A tyrosine sat in one of the surface loops of thioredoxin-dependent peroxiredoxin, an enzyme that reduces peroxides. Together with the methionine next to it, it offered a largely nonpolar foothold in a site otherwise rich in arginine and lysine. A 63-residue minibinder was mutated against this site, with each variant built on the best design so far, called the baseline. All structures and outcomes described here were predicted by a model, and none was measured in an experiment.

Target sequence: MEKKPIEVGEKAPPFTLPDEEQQQVSLDELRGKWVVLYFYPRDDTPGCTTEACEFTEGLTGFEELDAVVLGCSPDGAERHRKFIDKHQLRIRLLTDQDHQVMERYGAWGEKNMYGRKGFGVIRSTVLIDPEGNIAHHWRKVRAAGHAMSVHKRLSALQVGK

Starting binder: SELEKFSDRELEIMREGAIIRIRILYYLKDQGGDEEKLLDKIQENKDLIEEIDAILEERRARQ

Predicted complex (target, then binder):
């Protein structure tokens, strides 16, 4: 029973997950930088492609705010590499194959399967500040326009606080 | 994904259901329903269709 909602101001749940090159990415090692961690259902679907491409197009703006952008899905490293190569993505993609990190972040939940009950990824995004605390949480998002919304929120957080 | 557990026929039935639901959701939006909630549900159904299409395409490629 680890399904505790994450809340702004609390420590972000820890993770260590492999990226597309099978290098381990640990939240603790990202201290000192802002972290944009977004969850999406599956590589190379139209919606997930839109989201990843928009984060890629905006990446320089995130880097100017001292932020790293990480995408996370159940897909393995080989699928991530193909997705990156096909669409010229410039963001790191993490694998959470058994969805345990997604569960801790509220990104795994019940879905309507038209006659069946099942679970799947909830498209969502968390901003984590340089001290490892949750600064903002989009619990459910639509893909188009989301990267710009995240950048705007991150910029506002840095100016006001 | 949990969708991988289902047969081609089961996935096709789910896909048809999602398409019909999207049509209904757009109709409700045009009739003045809660636009933000309806757009969220439309996106969820589009995501489902897209995942199903990817799975079925991968299965055909393995045959």
């Amino acid at each position: 029973m680890e399904k505790k909602p994450i809340e702004v101001g609390e420590k972000a749940p820890p993770f260590t997950l492999p990226d597309e090159e099978q290098q381990q990415v640990s939240l603790d090692e990202l201290r000192g930088k802002w972290v944009v961690l977004y969850f999406y259902p599956r590589d190379d679907t139209p919606g997930c492609t839109t989201e990843a491409c928009e984060f890629t197009e905006g990446l320089t703006g995130f880097e100017e705010l001292d932020a790293v952008v990480l995408g996370c899905s159940p897909d393995g490293a080989e699928r991530h590499r193909k997705f990156i190569d096909k669409h010229q993505l410039r963001i790191r993609l993490l694998t959470d194959q058994d969805h345990q990190v997604m569960e801790r972040y509220g990104a795994w939940g019940e879905k309507n399967m038209y006659g069946r009950k099942g679970f799947g990824v909830i498209r969502s995004t968390v901003l984590i500040d340089p001290e490892g605390n949750i600064a903002h949480h989009w619990r459910k998002v639509r893909a188009a326009g989301h990267a710009m919304s995240v950048h705007k929120r991150l910029s506002a957080l840095q100016v006001g606080k | 994904s949990e969708l991988e557990k289902f047969s081609d026929r089961e996935l096709e039935i789910m896909r048809e259901g999602a398409i019909i639901r999207i049509r209904i959701l757009y109709y409700l939006k045009d009739q003045g329903g809660d636009e933000e909630k309806l757009l969220d549900k439309i996106q969820e159904n589009k995501d489902l269709i897209e995942e199903i299409d990817a799975i079925l395409e991968e299965r055909r490629a393995r045959q």

In the starting model, the binder's N-terminal loop and first helix met the target around M113, Y114, R116 and F119. Its second helix laid a run of acidic side chains against the target's R42, R79, R123, K140 and R142.

## Variant 1: E58D

Shortening E58, near the end of the binder's second helix, to aspartate gave a variant that scored below the baseline. The glutamate had formed salt bridges with the target's R42 and R79, and the aspartate kept the same partners. The contacts therefore did not explain the drop, and E58 stayed.

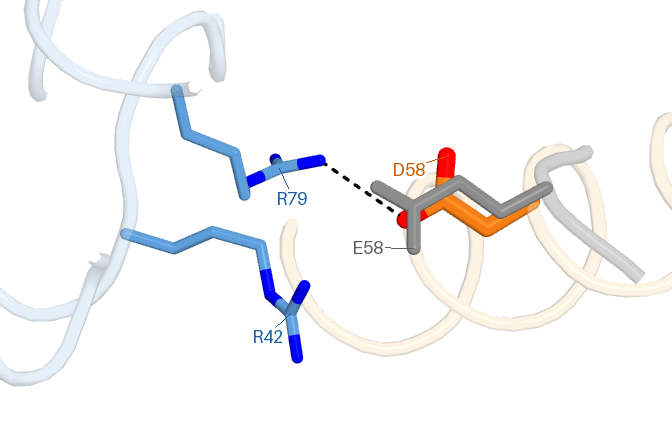
E58D beside target R42 and R79, with the old side chain in gray, the new one in orange and the target's residues in blue. Throughout, dashed lines are the polar contacts of just the one model drawn; the text counts only contacts that most of the models share.

## Variant 2: N45Y

N45Y, midway along the second helix, came out behind in the prediction. The asparagine had hydrogen-bonded to the target's Y114, whereas the tyrosine only grazed target N112. Other contacts slipped too: binder E2 left target W108, binder L48 left Y114, and binder E36 lost its backbone hydrogen bond to target R142. The large ring may have fitted poorly enough to shift the binder.

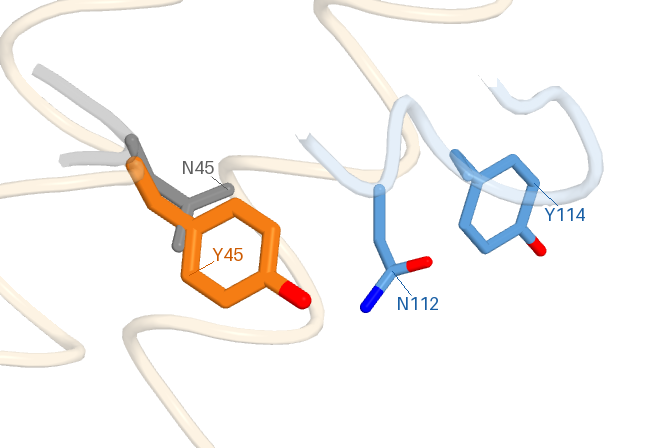
N45Y with the target's N112 and Y114.

## Variant 3: N45A

With N45A, the prediction was essentially unchanged. Alanine gave up the hydrogen bond to the target's Y114 but rested against that residue instead. Binder A18 also settled against Y114 and binder L48 against target M113, while binder E2 lost touch with target W108. The hydrogen bond thus looked dispensable, which pointed to bulk as the likelier problem with tyrosine. The baseline kept N45.

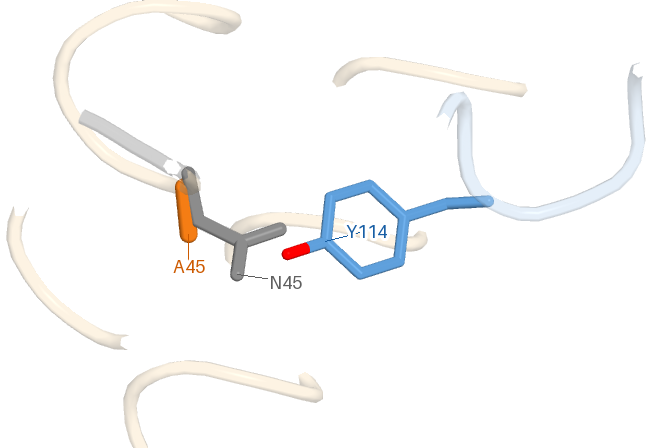
N45A next to the target's Y114.

## Variant 4: E2K

The charge reversal E2K, in the binder's N-terminal loop, was predicted to bind far more weakly. E2 had lain against the target's W108 and F119 and hydrogen-bonded to the F119 backbone. With lysine there, the binder could no longer be placed reliably. A lysine side chain cannot accept a hydrogen bond as a carboxylate does, and its positive charge probably suited this basic site poorly.

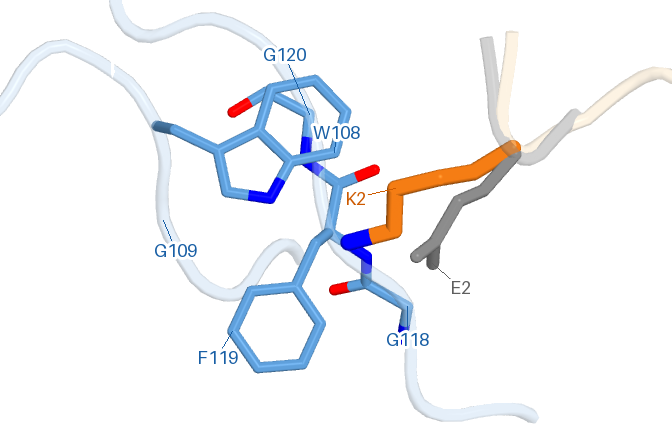
E2K laid onto the baseline's pose, near target W108, G118 and F119.

## Variant 5: E51Y

The predicted effect of E51Y, in the second helix, was strongly negative. E51 had nestled against the target's P41 and R42, and the variant yielded no trustworthy arrangement of the complex. Although the glutamate had made no salt bridge, its charge may have been useful so close to an arginine, or the tyrosine may simply have been too large.

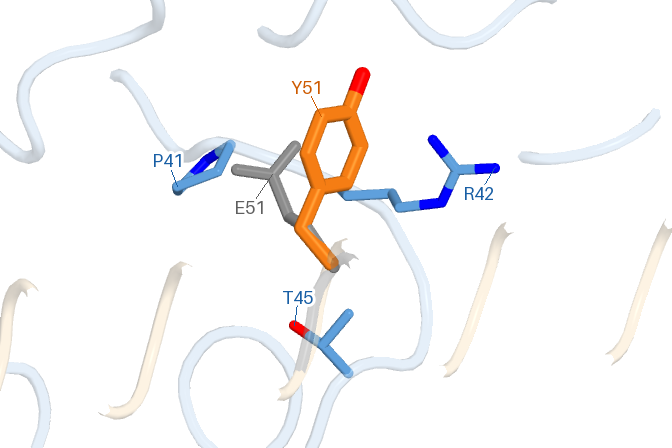
E51Y superimposed on the baseline's pose, with target P41, R42 and T45.

## Variant 6: E58L

E58L scored far below the baseline. Leucine is close to glutamate in size but cannot form salt bridges with the target's R42 and R79, and the binder's position became uncertain. Since aspartate had cost much less, negative charge appeared to be the main requirement here.

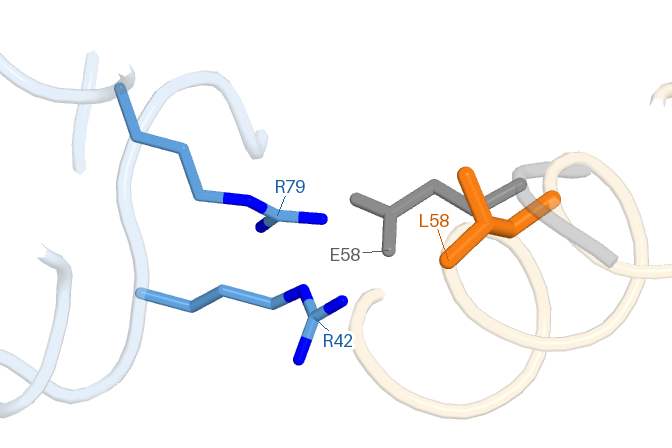
E58L with the target's R42 and R79.

## Variant 7: A18L, E36I and E58A

Combining A18L in the first helix with E36I and E58A in the second left the design far behind in the prediction, without a dependable docking geometry. Binder A18 had only brushed the target's Y114. E36 had held target R142 through a salt bridge and a backbone hydrogen bond, and E58 had paired with target R42 and R79. Losing the charge at position 58 was a plausible contributor given E58L, but none of these mutations was tested alone. The starting design remained the baseline.

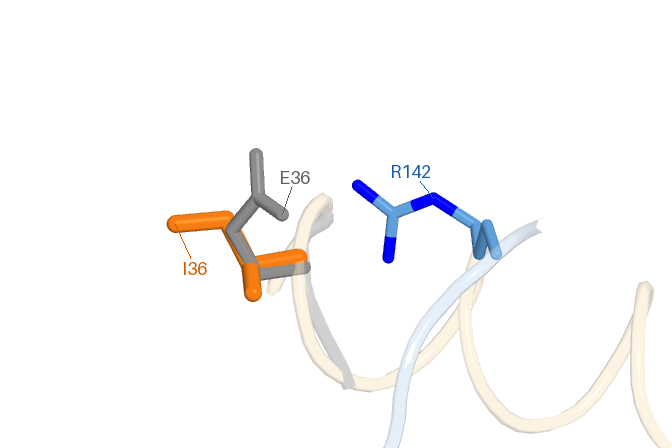
E36I near target R142, with the variant laid onto the baseline's pose.

## Variant 8: M14I

M14I, in the first helix, scored above the baseline and was carried forward. Isoleucine leaned on the target's M113 and R116 just as methionine had. The gains appeared at binder E2, which added contact with target G118 and a backbone-to-backbone hydrogen bond with target F119. The branched, less flexible side chain may have seated this target loop better against the binder's N-terminus.

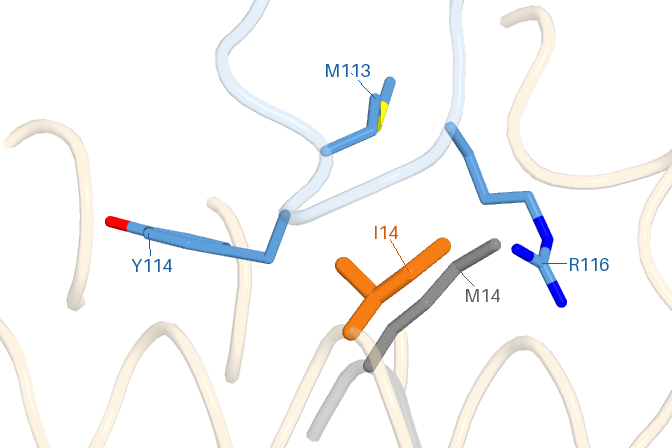
M14I among the target's M113, Y114 and R116.

## Variant 9: Q43E

Adding Q43E in the second helix produced a design predicted to bind more tightly. Glutamine had simply rested against the target's R142. Glutamate kept that contact, formed a salt bridge with target R123 and hydrogen-bonded to the backbone of target A143. The two side chains have nearly the same shape, so the benefit probably came from placing a carboxylate among arginines. The baseline now carried M14I and Q43E.

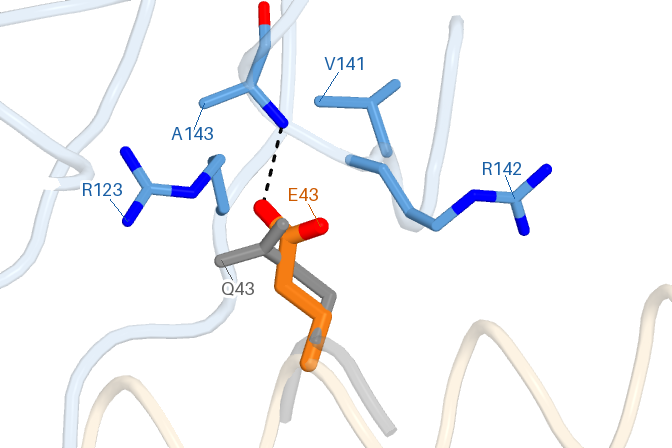
Q43E with target R123, R142 and A143.

## Variant 10: R21S, L48M and I49V

R21S in the first helix, together with L48M and I49V in the second, came out ahead in the prediction. Binder R21 had lain against the target's Y114, and serine kept that contact while adding a hydrogen bond. Binder L48 had by now only skimmed target N112 and Y114, whereas methionine settled against target M113. Position 49 had no lasting contact with the target before or after, and binder A18 gained contact with Y114.

A closer fit around M113 and Y114 could have explained the gain, as could the removal of a positive charge, but the credit could not be divided. All three mutations joined the baseline.

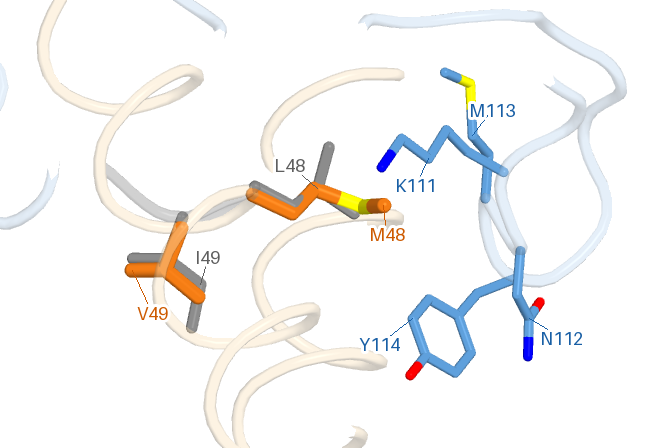
L48M and I49V, shown with the target's K111, N112, M113 and Y114.

## Variant 11: E2K

Tried on the updated baseline, E2K had a large negative predicted effect. The glutamate had been touching the target's W108, G118 and F119, with both its side chain and its backbone hydrogen-bonded to the F119 backbone. Lysine again left the model unsure where the binder belonged, so the improvements elsewhere had apparently not made this anchor expendable.

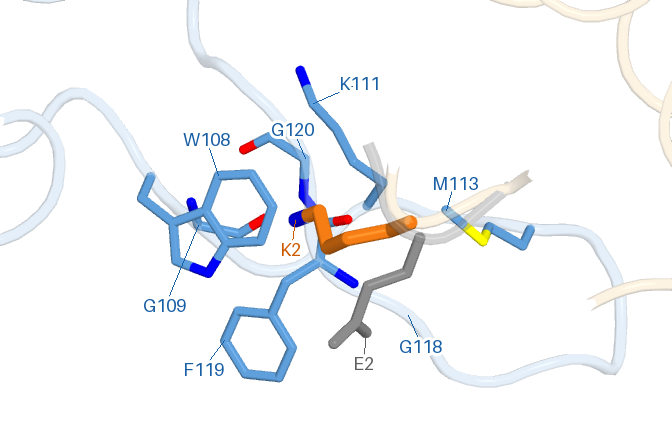
E2K overlaid on the baseline's pose, with target residues including W108, K111, G118 and F119.

## Variant 12: D47P

The D47P variant was predicted to bind much more weakly. D47 had formed a salt bridge with the target's R123 from the middle of the second helix, and no convincing complex emerged with proline in its place. Proline removes the charge and also tends to kink a helix, since it lacks a backbone amide hydrogen. Either effect could have been responsible.

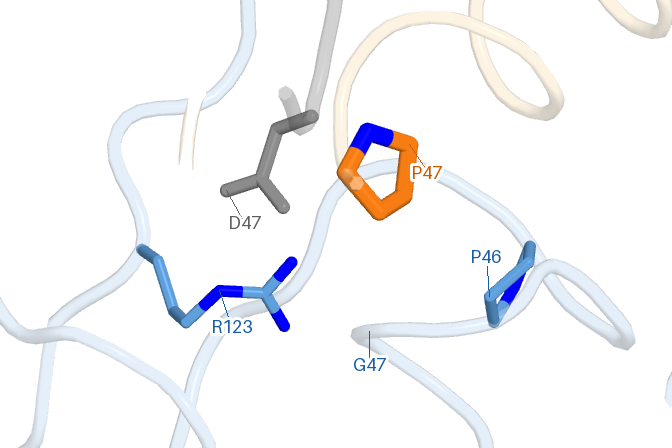
D47P near the target's P46, G47 and R123.

## Variant 13: E58D

Repeated on the current baseline, E58D scored about level with it and was not adopted. As before, aspartate preserved the glutamate's salt bridges to target R42 and R79. The contacts did not reveal why the earlier penalty had gone, but the cost of the shorter side chain seemed to depend on the rest of the binder.

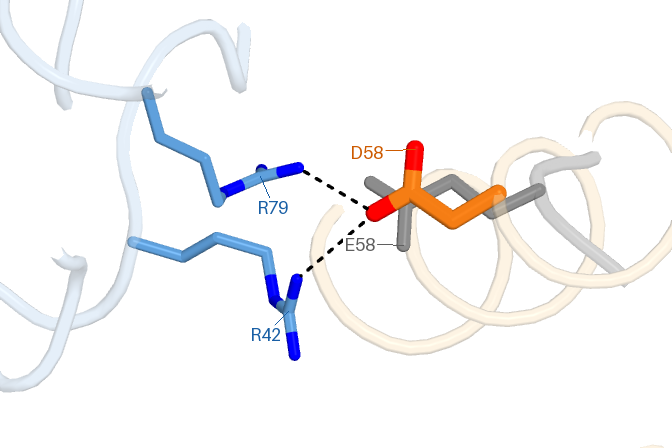
E58D alongside target R42 and R79.

## Variant 14: E36Q

E36Q, early in the second helix, made no clear difference to the prediction. The salt bridge to the target's R142 gave way to hydrogen bonds with the same residue, from the glutamine's side chain and backbone. A neutral polar residue seemed sufficient, perhaps because binder D40 also paired with R142. The baseline retained E36.

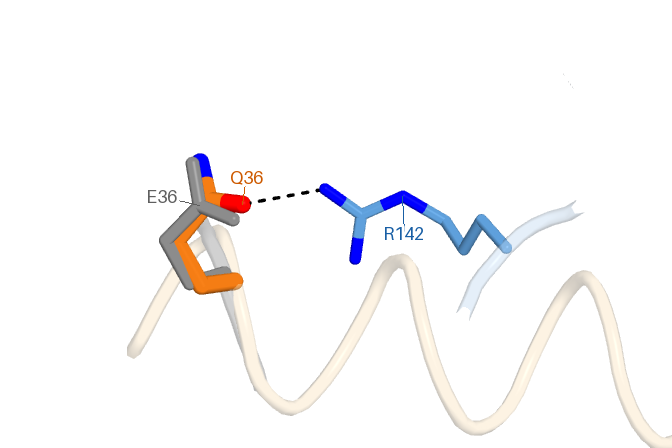
E36Q beside the target's R142.

## Variant 15: E4K, N45V and E50D

A variant carrying E4K in the N-terminal loop and N45V and E50D in the second helix fell far below the baseline, and its placement on the target was unreliable. Binder E4 had formed a salt bridge with target R42, and N45 had hydrogen-bonded to target Y114. Binder E50 had sat against target T45 and P46 while hydrogen-bonding to the backbone of target G47.

Each mutation had a possible cost: lysine could repel R42, valine is a poor helix former, and aspartate might not reach G47. Their separate effects remained unknown.

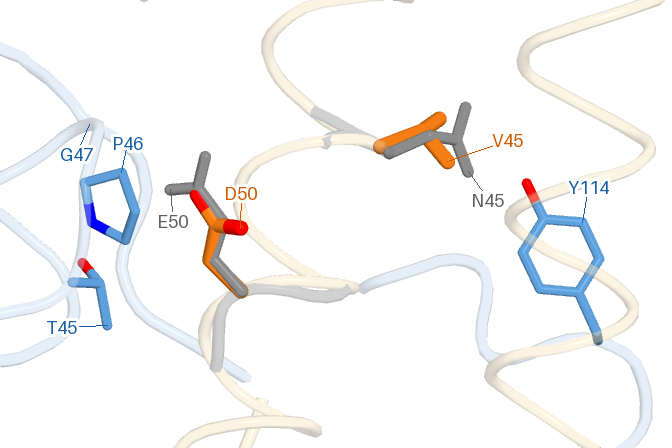
E50D and N45V laid onto the baseline's pose, with target T45, P46, G47 and Y114.

## Variant 16: E10Y

E10Y, in the first helix, came out behind in the prediction and was dropped. E10 had both lain along the target's R116 and formed a salt bridge with it, and tyrosine kept only the packing. Binder I14 also lost contact with R116, as did binder E2 with target W108. Aromatic rings can pair well with arginine, but here a ring seemed a poor trade for the charge.

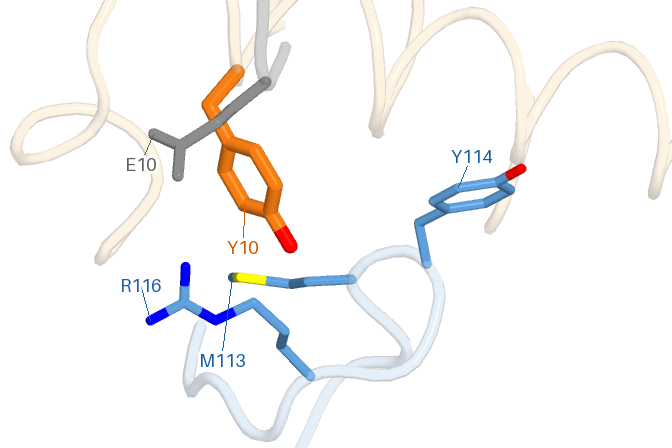
E10Y with the target's M113, Y114 and R116.

## The final design

The best design was variant 10, which carried M14I, R21S, Q43E, L48M and I49V. It scored far above the starting binder, and its interface was predicted with confidence.

Final binder: SELEKFSDRELEIIREGAIISIRILYYLKDQGGDEEKLLDKIEENKDMVEEIDAILEERRARQ

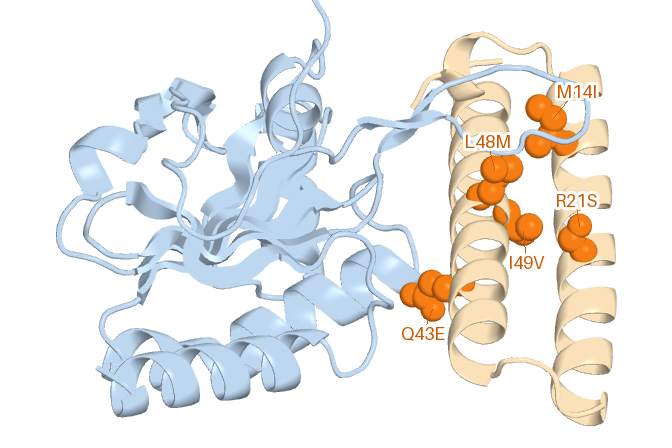
The whole final complex, with the target in pale blue, the binder in pale orange and the side chains that differ from the start as orange spheres.

## What this target wanted from a binder

Above all, the predictions favored acidic side chains facing the target's basic ones. In the final model, binder E4 paired with target R42, E10 with R116, E36 and D40 with R142, E44 with K140, D47 with R123, and E58 with R42 and R79. Position 58 appeared to need an acid, with glutamate the safer choice, whereas position 36 tolerated glutamine.

Glutamates also reached the target's backbone, with binder E2 bonding to F119, E43 to A143 and E50 to G47. Glutamate was preferred to lysine at position 2 and to glutamine at position 43, although the E43 salt bridge to target R123 did not persist in the final model.

Around the target's M113 and Y114, the predictions favored nonpolar packing and small polar side chains. That meant isoleucine at binder position 14, asparagine or alanine at 45, and serine at 21 with methionine at 48, a pair tested only together with V49.

The changes to avoid, according to the predictions, were a positive charge at binder position 2, tyrosine at 10, 45 or 51, proline at 47, and a nonpolar side chain in place of the acid at 58.